# Shaping a nanobody against an actinomycete monooxygenase

Our target was an antibiotic biosynthesis monooxygenase from Actinomycetes. The site combined helices rich in aromatic residues with neighboring strands and loops.

Target sequence: MFIVANELVVDEMNQAQFESAFAQSMRATLPGVPGLLRASLLAPRETGHGYVSTLEFESEDAYRAYLESSAFRAAHPWPGRVPLVSSSLSTYSVHTDLTGGDLAAPGE

Starting nanobody: QVQLQESGGGLVQPGGSLRLSCAASGDISRIAFLGWYRQSPGKQRELVATITSSGRTDHVYSVKGRFTISRENAKNAWYLQMNSLKPEDTGVYYCHAAYSYWGGSWGQGTQVTVSS

Backbone model:
């Protein structure tokens, strides 16, 4: 599993418009992307922190194919897009993953 | 970060030609596609053409057959060859490099004026 995290810093005056436009872009362009397992926009809980967009792909190859796709181009330019102060991209391979049954108490 | 600088704009007569250049520096290996956009006075910025990292190009209908986007890998540069220019093509032309979902860089823009 391959995770793409994009930190998006947005001026306070633009945050409401950013949230609306970003969510609309997610709903319009991400459904049906091959190998995309989950997409989230994380809103900061603390003043001065940025938003985090996460995309979880089956593999790095699926992410690379997405970057060549019409779905990726359709997100650029997106109508109603709000200027960002900055963005920072990080990518991750999952090292250790505990889910579902791994987190259940024994004999429960 | 990717830094972009446009050049090659200017004043040209109808029917003339210009070649715009977009030079990139920084972490250019992450660029998934580059687009040329234009903004006419009083209008929104609009897409003109795109080229992917694999070399696939798309052009909007109004410029097909007249404009060609291309890439020169050795110079980390992209071009927009503009032929048969019309007064309607007047505007500020921007390059945009996309490298993540909603992540990208814009150049400062170069003015193209088509006037007799």
């Amino acid at each position: 599993m391959f995770i793409v995290a994009n930190e998006l810093v947005v001026d306070e005056m633009n945050q409401a418009q950013f949230e609306s436009a970003f969510a609309q872009s997610m709903r319009a362009t991400l459904p049906g992307v091959p190998g995309l397992l989950r997409a989230s926009l994380l809103a900061p809980r603390e003043t001065g922190h940025g938003y985090v967009s996460t995309l979880e792909f089956e593999s790095e190859d699926a992410y690379r194919a997405y970057l060549e796709s019409s779905a990726f181009r359709a997100a650029h330019p997106w109508p109603g897009r709000v200027p960002l102060v900055s963005s920072s991209l990080s990518t991750y391979s999952v090292h250790t993953d505990l889910t579902g049954g791994d987190l259940a108490a024994p004999g429960e | 970060q990717v830094q972009l600088q446009e050049s090659g704009g200017g004043l040209v007569q109808p029917g003339g030609s210009l070649r715009l250049s977009c030079a990139a520096s920084g972490d250019i290996s992450r660029i998934a596609f580059l687009g040329w956009y234009r903004q006419s006075p009083g209008k929104q910025r609009e897409l003109v053409a795109t080229i992917t990292s694999s070399g696939r190009t798309d052009h909007v209908y109004s410029v097909k057959g007249r404009f060609t986007i291309s890439r020169e890998n050795a110079k980390n540069a992209w071009y927009l060859q503009m032929n048969s220019l019309k007064p309607e093509d007047t505007g500020v032309y921007y390059c945009h490099a996309a490298y993540s979902y909603w992540g990208g860089s814009w150049g400062q823009g170069t003015q193209v004026t088509v006037s007799s």

Numbering runs sequentially along each chain, rather than by an antibody scheme. All structures were predicted, and every effect came from comparing modelled interfaces, not from measurement. Each mutant was built on the best design so far, which we'll call the baseline.

## 1. Phe33Tyr and Ser54Arg

These replacements were predicted to weaken binding. In CDR1, Phe33 had rested against target Phe72, Arg73 and His76; in CDR2, Ser54 had hydrogen-bonded to target Glu68. Arginine might seem a natural partner for glutamate, but the mutant could not be placed reliably.

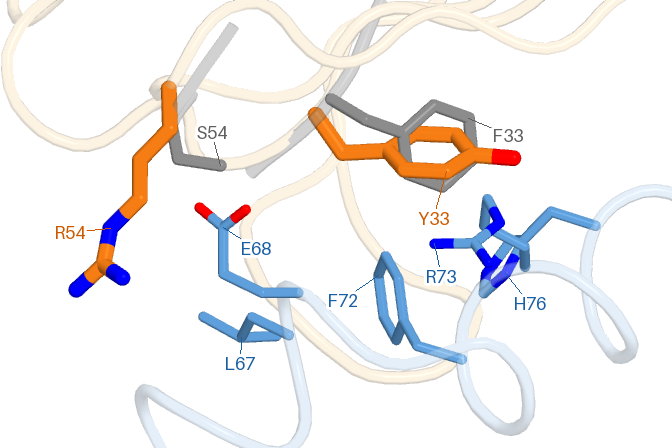
Phe33Tyr and Ser54Arg near target Glu68, Phe72, Arg73 and His76, with old side chains gray, new ones orange and target residues blue. In every panel, a dashed line is a polar contact in that particular model; the text goes by what most predictions agree on, which may be fewer bonds.

## 2. Ser54Gly and Trp102Arg

This pair was computed to be highly unfavorable, with no dependable binding arrangement. Trp102, in CDR3, had nestled among target Phe18, Ala21, Phe22 and Trp78. Arginine probably suited those nonpolar neighbors poorly, while glycine removed Ser54's hydroxyl.

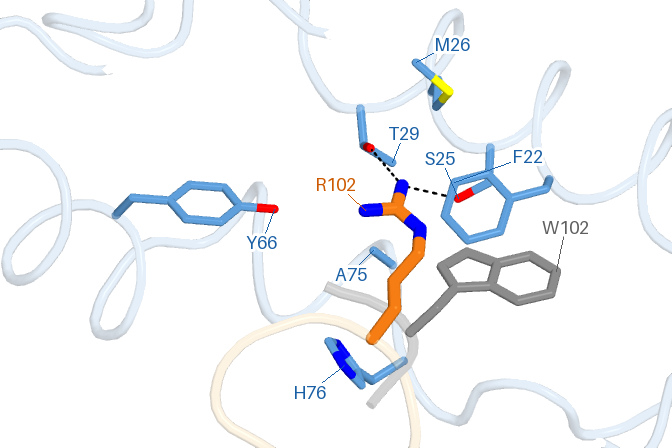
Trp102Arg with target Phe22, Ser25, Met26 and His76.

## 3. Arg30Leu and Tyr101Ser

The mutant ranked far lower, and its placement was uncertain. Arg30 had hydrogen-bonded to target Leu89's backbone, which leucine's side chain cannot do. Serine also lacked the ring with which Tyr101 had met target Phe22, Met26 and Leu30.

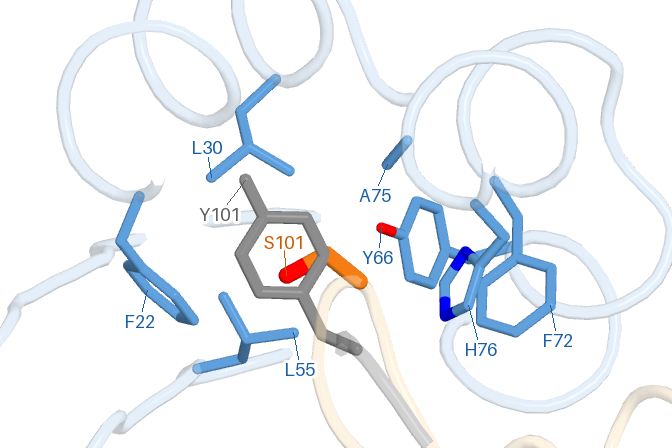
Tyr101Ser with target Phe22, Leu30, Leu55 and Tyr66.

## 4. Ala32Arg and Trp102Leu

Together these were predicted to be strongly deleterious, and no trustworthy complex emerged. Arginine may have crowded Ala32's place against target Leu67 and Phe72. Leucine kept position 102 hydrophobic, but lacked tryptophan's breadth and hydrogen-bond donor.

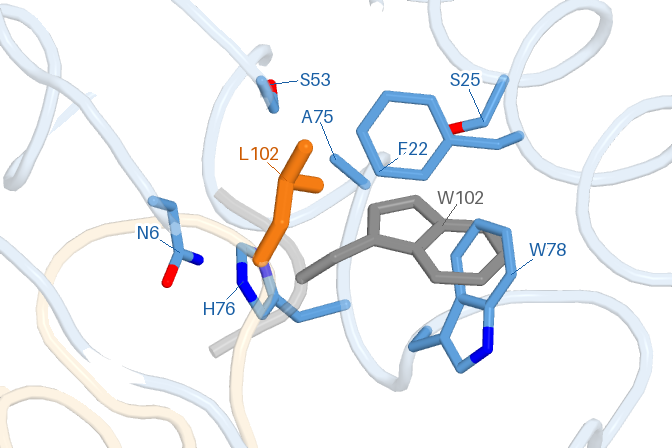
Trp102Leu with target Phe22, Ser25, His76 and Trp78.

## 5. Tyr101Phe and Gly103Ser

These CDR3 replacements were predicted to strengthen binding and became the baseline. Phe101 gave up tyrosine's hydrogen bonds to target Ser25 and Met26, yet kept the packing and the backbone bond to target Asn6. Perhaps this largely nonpolar pocket did not need a hydroxyl.

Ser103, like glycine, only grazed the target, but its neighbors shifted. Ser100's hydrogen bond moved from target Asn6 to Tyr63, and a Trp102 backbone bond from target Arg81 to Asn6. Either replacement could have contributed.

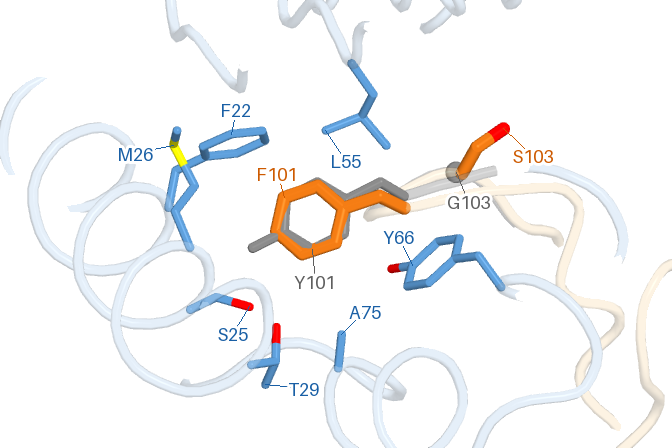
Tyr101Phe and Gly103Ser with target Phe22, Ser25, Met26 and Thr29.

## 6. Phe33Ile and Phe101Trp

Binding was predicted to weaken sharply, and the docking was unreliable. Isoleucine branches close to the backbone and may have fitted badly beside target Phe72, while tryptophan demanded more room in Phe101's pocket.

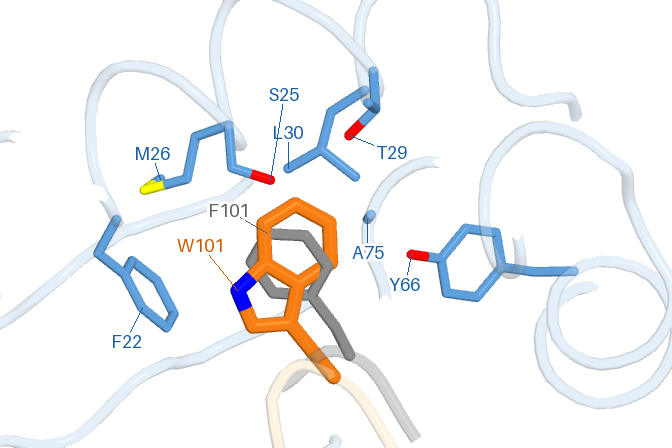
Phe101Trp with target Phe22, Met26, Leu30 and Tyr66.

## 7. Phe33Leu and Arg56Asn

This mutant ranked higher and was carried forward. Leu33 still lay against target Phe72 and Arg73, although it and binder His96 lost their packing with target His76. In CDR2, Asn56 surrendered arginine's hydrogen bond to target Glu68's backbone, but also removed a positive charge near target Arg73. Relieving that repulsion may have outweighed the losses.

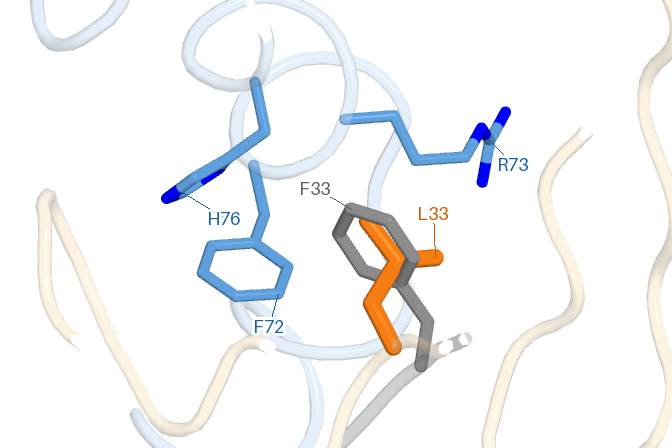
Phe33Leu with target Phe72, Arg73 and His76.

## 8. Ser54Gln and Ser100Ile

The combination was computed to be very unfavorable, leaving the complex ill-defined. Both serines had made hydrogen bonds, Ser54 to target Glu68 and Ser100 to target Tyr63. Their larger successors may not have fitted, and isoleucine offered no hydroxyl.

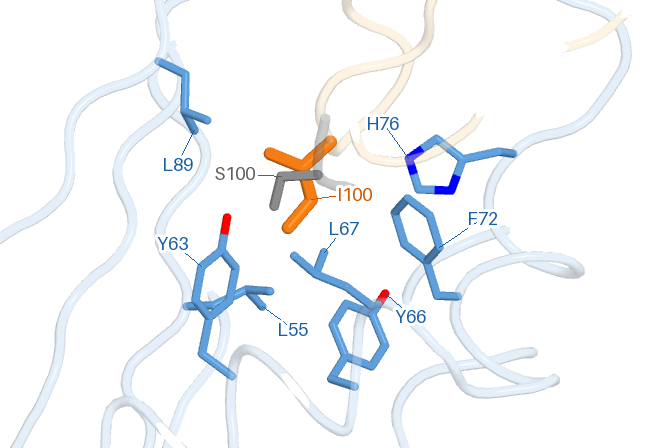
Ser100Ile with target Tyr63, Phe72, His76 and Leu89.

## 9. Tyr99Val and Ser103Thr

These ranked much lower. Both CDR3 positions touched the target only lightly, before and after. Binder Arg30 regained contact with target Leu89, but Ser100 lost its bond to target Tyr63, and Trp102 its bond to target Asn6. The branched side chains may have disturbed the loop's shape.

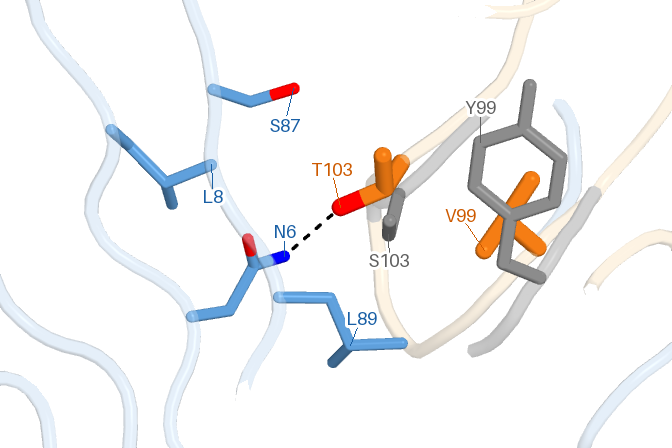
Tyr99Val and Ser103Thr with target Asn6, Leu8, Ser87 and Leu89.

## 10. Ala98Tyr, Tyr99Met and Trp102Tyr

The trio was predicted to be severely deleterious and yielded no credible placement. Ala98 had sat against target Phe72 and His76, perhaps leaving no room for a ring. Methionine changed a marginal contact, while Tyr102 offered less surface than tryptophan.

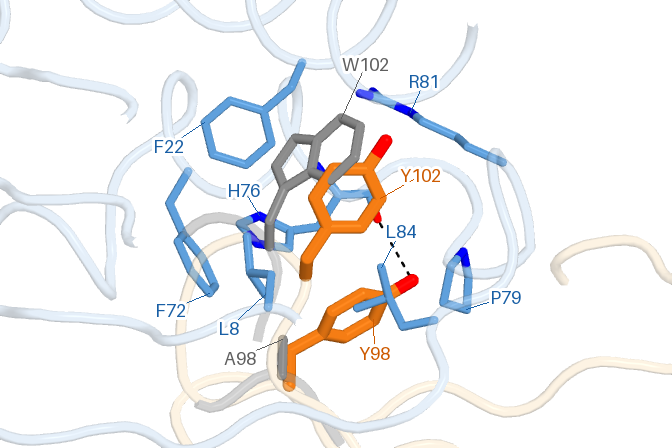
Ala98Tyr and Trp102Tyr with target Phe22, Phe72, His76 and Arg81.

## 11. Ala32Glu and Thr50Ile

Predicted binding weakened greatly, and the nanobody's position was unresolved. Glutamate brought charge to a spot bordered by target Leu67 and Phe72, a plausible mismatch. Thr50, in CDR2, had merely brushed target Arg73, though its replacement could also have mattered.

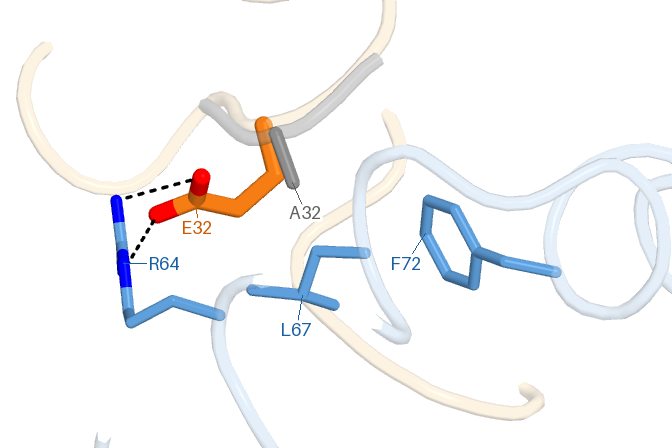
Ala32Glu with target Arg64, Leu67 and Phe72.

## 12. Ser54Asn and Ser100Gln

This mutant ranked well below the baseline. Asn54 kept the backbone bond to target Glu68 but lost the side-chain bond. Gln100 traded the bond to target Tyr63 for a backbone bond to target His76. Trp102 regained its bond to target Arg81 but lost those to Asn6 and Ser25, suggesting that CDR3 sat less well.

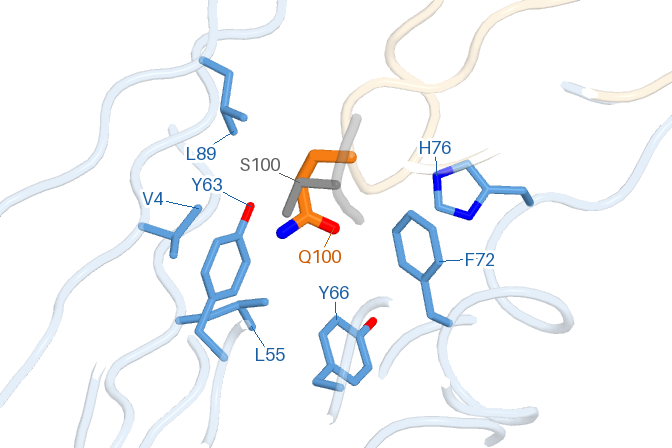
Ser100Gln with target Tyr63, Phe72, His76 and Leu89.

## 13. Ser100Gly and Phe101Trp

The pair was computed to be unfavorable. Gly100 lost serine's contacts with target Tyr63 and Leu89, and bonded through its backbone to target His76. Trp101 reached target Leu55 and His76 and hydrogen-bonded to target Ser53, but left Ser25 and Ala75. The larger ring may have fitted less well despite its new partners.

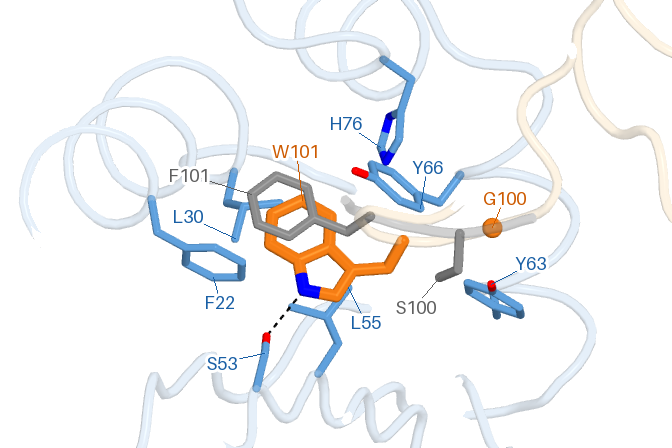
Ser100Gly and Phe101Trp with target Phe22, Ser53, Leu55 and His76.

## 14. Thr52Asn, Ser54Tyr and Phe101Lys

These were predicted to weaken binding drastically, and no convincing complex formed. They replaced two small CDR2 residues that had hydrogen-bonded to target Glu68. Lysine also put a charge where Phe101 had enjoyed nonpolar surroundings, which was probably costly.

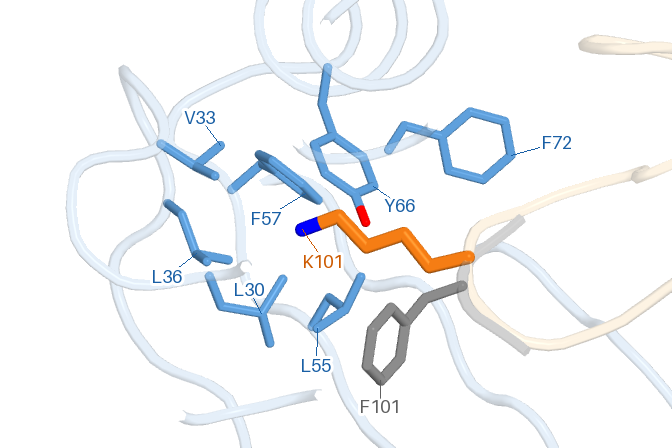
Phe101Lys, laid onto the earlier design's pose, with target Leu30, Leu55, Tyr66 and Phe72.

## 15. Phe101Gly and Ser103Lys

The mutant ranked far lower, with its orientation in doubt. Glycine removed the ring that had met target Phe22, Met26 and Leu30, presumably leaving a cavity. Lysine added length and charge where Ser103 had made only glancing contact.

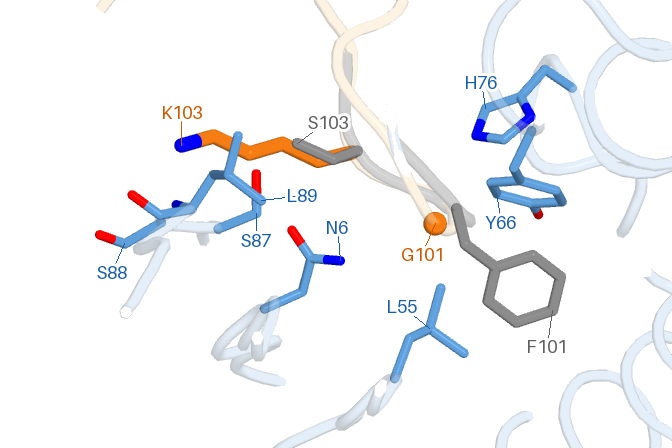
Phe101Gly and Ser103Lys with target Asn6, Leu55, Tyr66 and Leu89.

## 16. Leu33Ile and Tyr99Arg

This pairing was computed to be strongly unfavorable and could not be docked with confidence. Isoleucine again may have had the wrong shape for target Phe72 and Arg73. Alternatively, Arg99 may have been unwelcome near target Leu67 and Leu89, which tyrosine had skimmed.

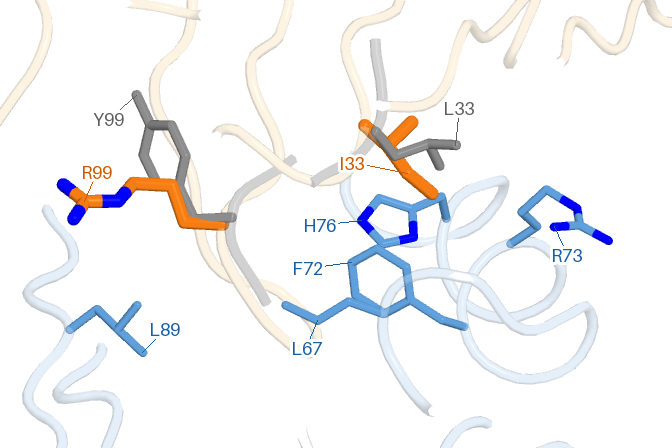
Leu33Ile and Tyr99Arg with target Leu67, Phe72, Arg73 and Leu89.

## 17. Ala32Tyr and Asp58Trp

The predicted effect was markedly deleterious. Tyr32 kept alanine's contact with target Leu67 but lost Phe72. In CDR2, Trp58 leaned on target Arg73, which aspartate by then scarcely reached, and binder Leu47 and Thr50 joined it. However, CDR3 lost hydrogen bonds to target Tyr63 and Asn6, so the added bulk may have shifted the nanobody.

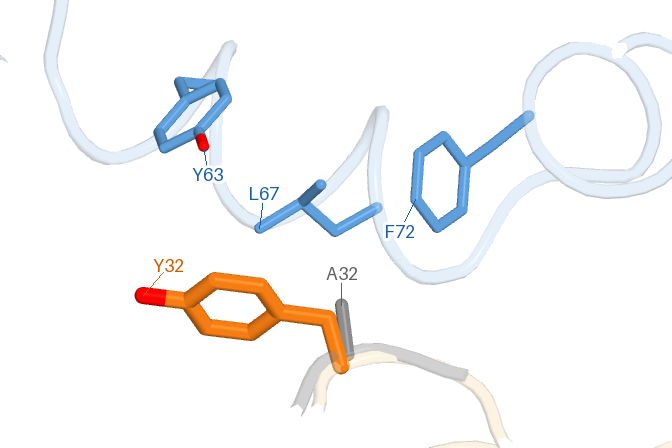
Ala32Tyr with target Tyr63, Leu67 and Phe72.

## 18. Ile28Val, Ser53Ala and Ser100Gly

These replacements were predicted to be beneficial and were kept. CDR1 position 28 made no lasting target contact, and Ala53 gave up serine's hydrogen bond to target Glu68. Gly100 again exchanged contacts with target Tyr63 and Leu89 for a backbone bond to His76.

The contacts alone did not explain the gain, although glycine may have eased the loop's fit. Its presence here also suggested that Trp101 had been the liability in mutant 13.

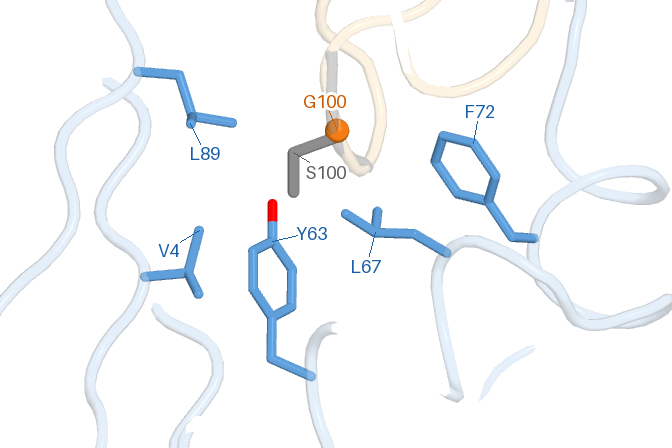
Ser100Gly with target Tyr63, Leu67, Phe72 and Leu89.

## What the predictions favored

Mutant 18 was the best design, ranking far above the start with a confidently modelled interface. It carried Ile28Val, Phe33Leu, Ser53Ala, Arg56Asn, Ser100Gly, Tyr101Phe and Gly103Ser.

Final nanobody: QVQLQESGGGLVQPGGSLRLSCAASGDVSRIALLGWYRQSPGKQRELVATITASGNTDHVYSVKGRFTISRENAKNAWYLQMNSLKPEDTGVYYCHAAYGFWSGSWGQGTQVTVSS

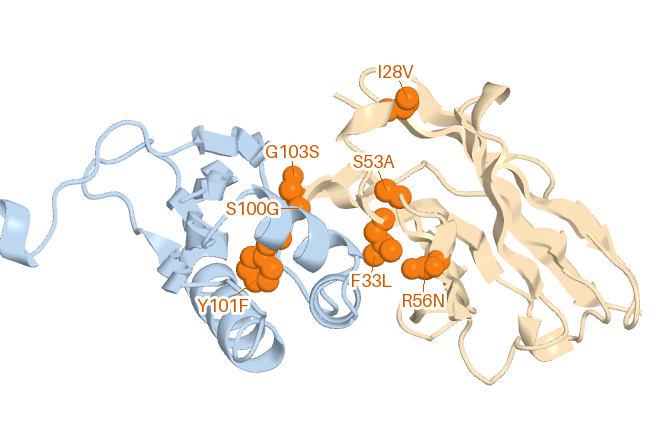
The final complex, with the target pale blue, the binder pale orange and side chains differing from the start as orange spheres.

Because replacements always came in groups, our lessons about single positions remained inferences. At the center, the predictions favored CDR3 aromatics: Phe101 against target Phe22, Met26, Leu30 and Leu55, and Trp102 against target Phe18, Phe22 and Trp78. Backbone bonds to target Asn6 and His76 held this loop, with small Gly100 and Ser103 on either side.

Around target Phe72, they favored compact Ala32 and Ala98, with leucine rather than isoleucine at 33. Target Glu68 was served by the hydroxyls of Thr52 and Ser54, and neutral Asn56 avoided a like charge near target Arg73. Framework Tyr37 and Trp106 rested against target Pro77.

The predictions argued against shrinking or charging the central aromatics, adding bulk at binder positions 32, 54, 98 or 100, and treating lightly touching Tyr99 as free to change.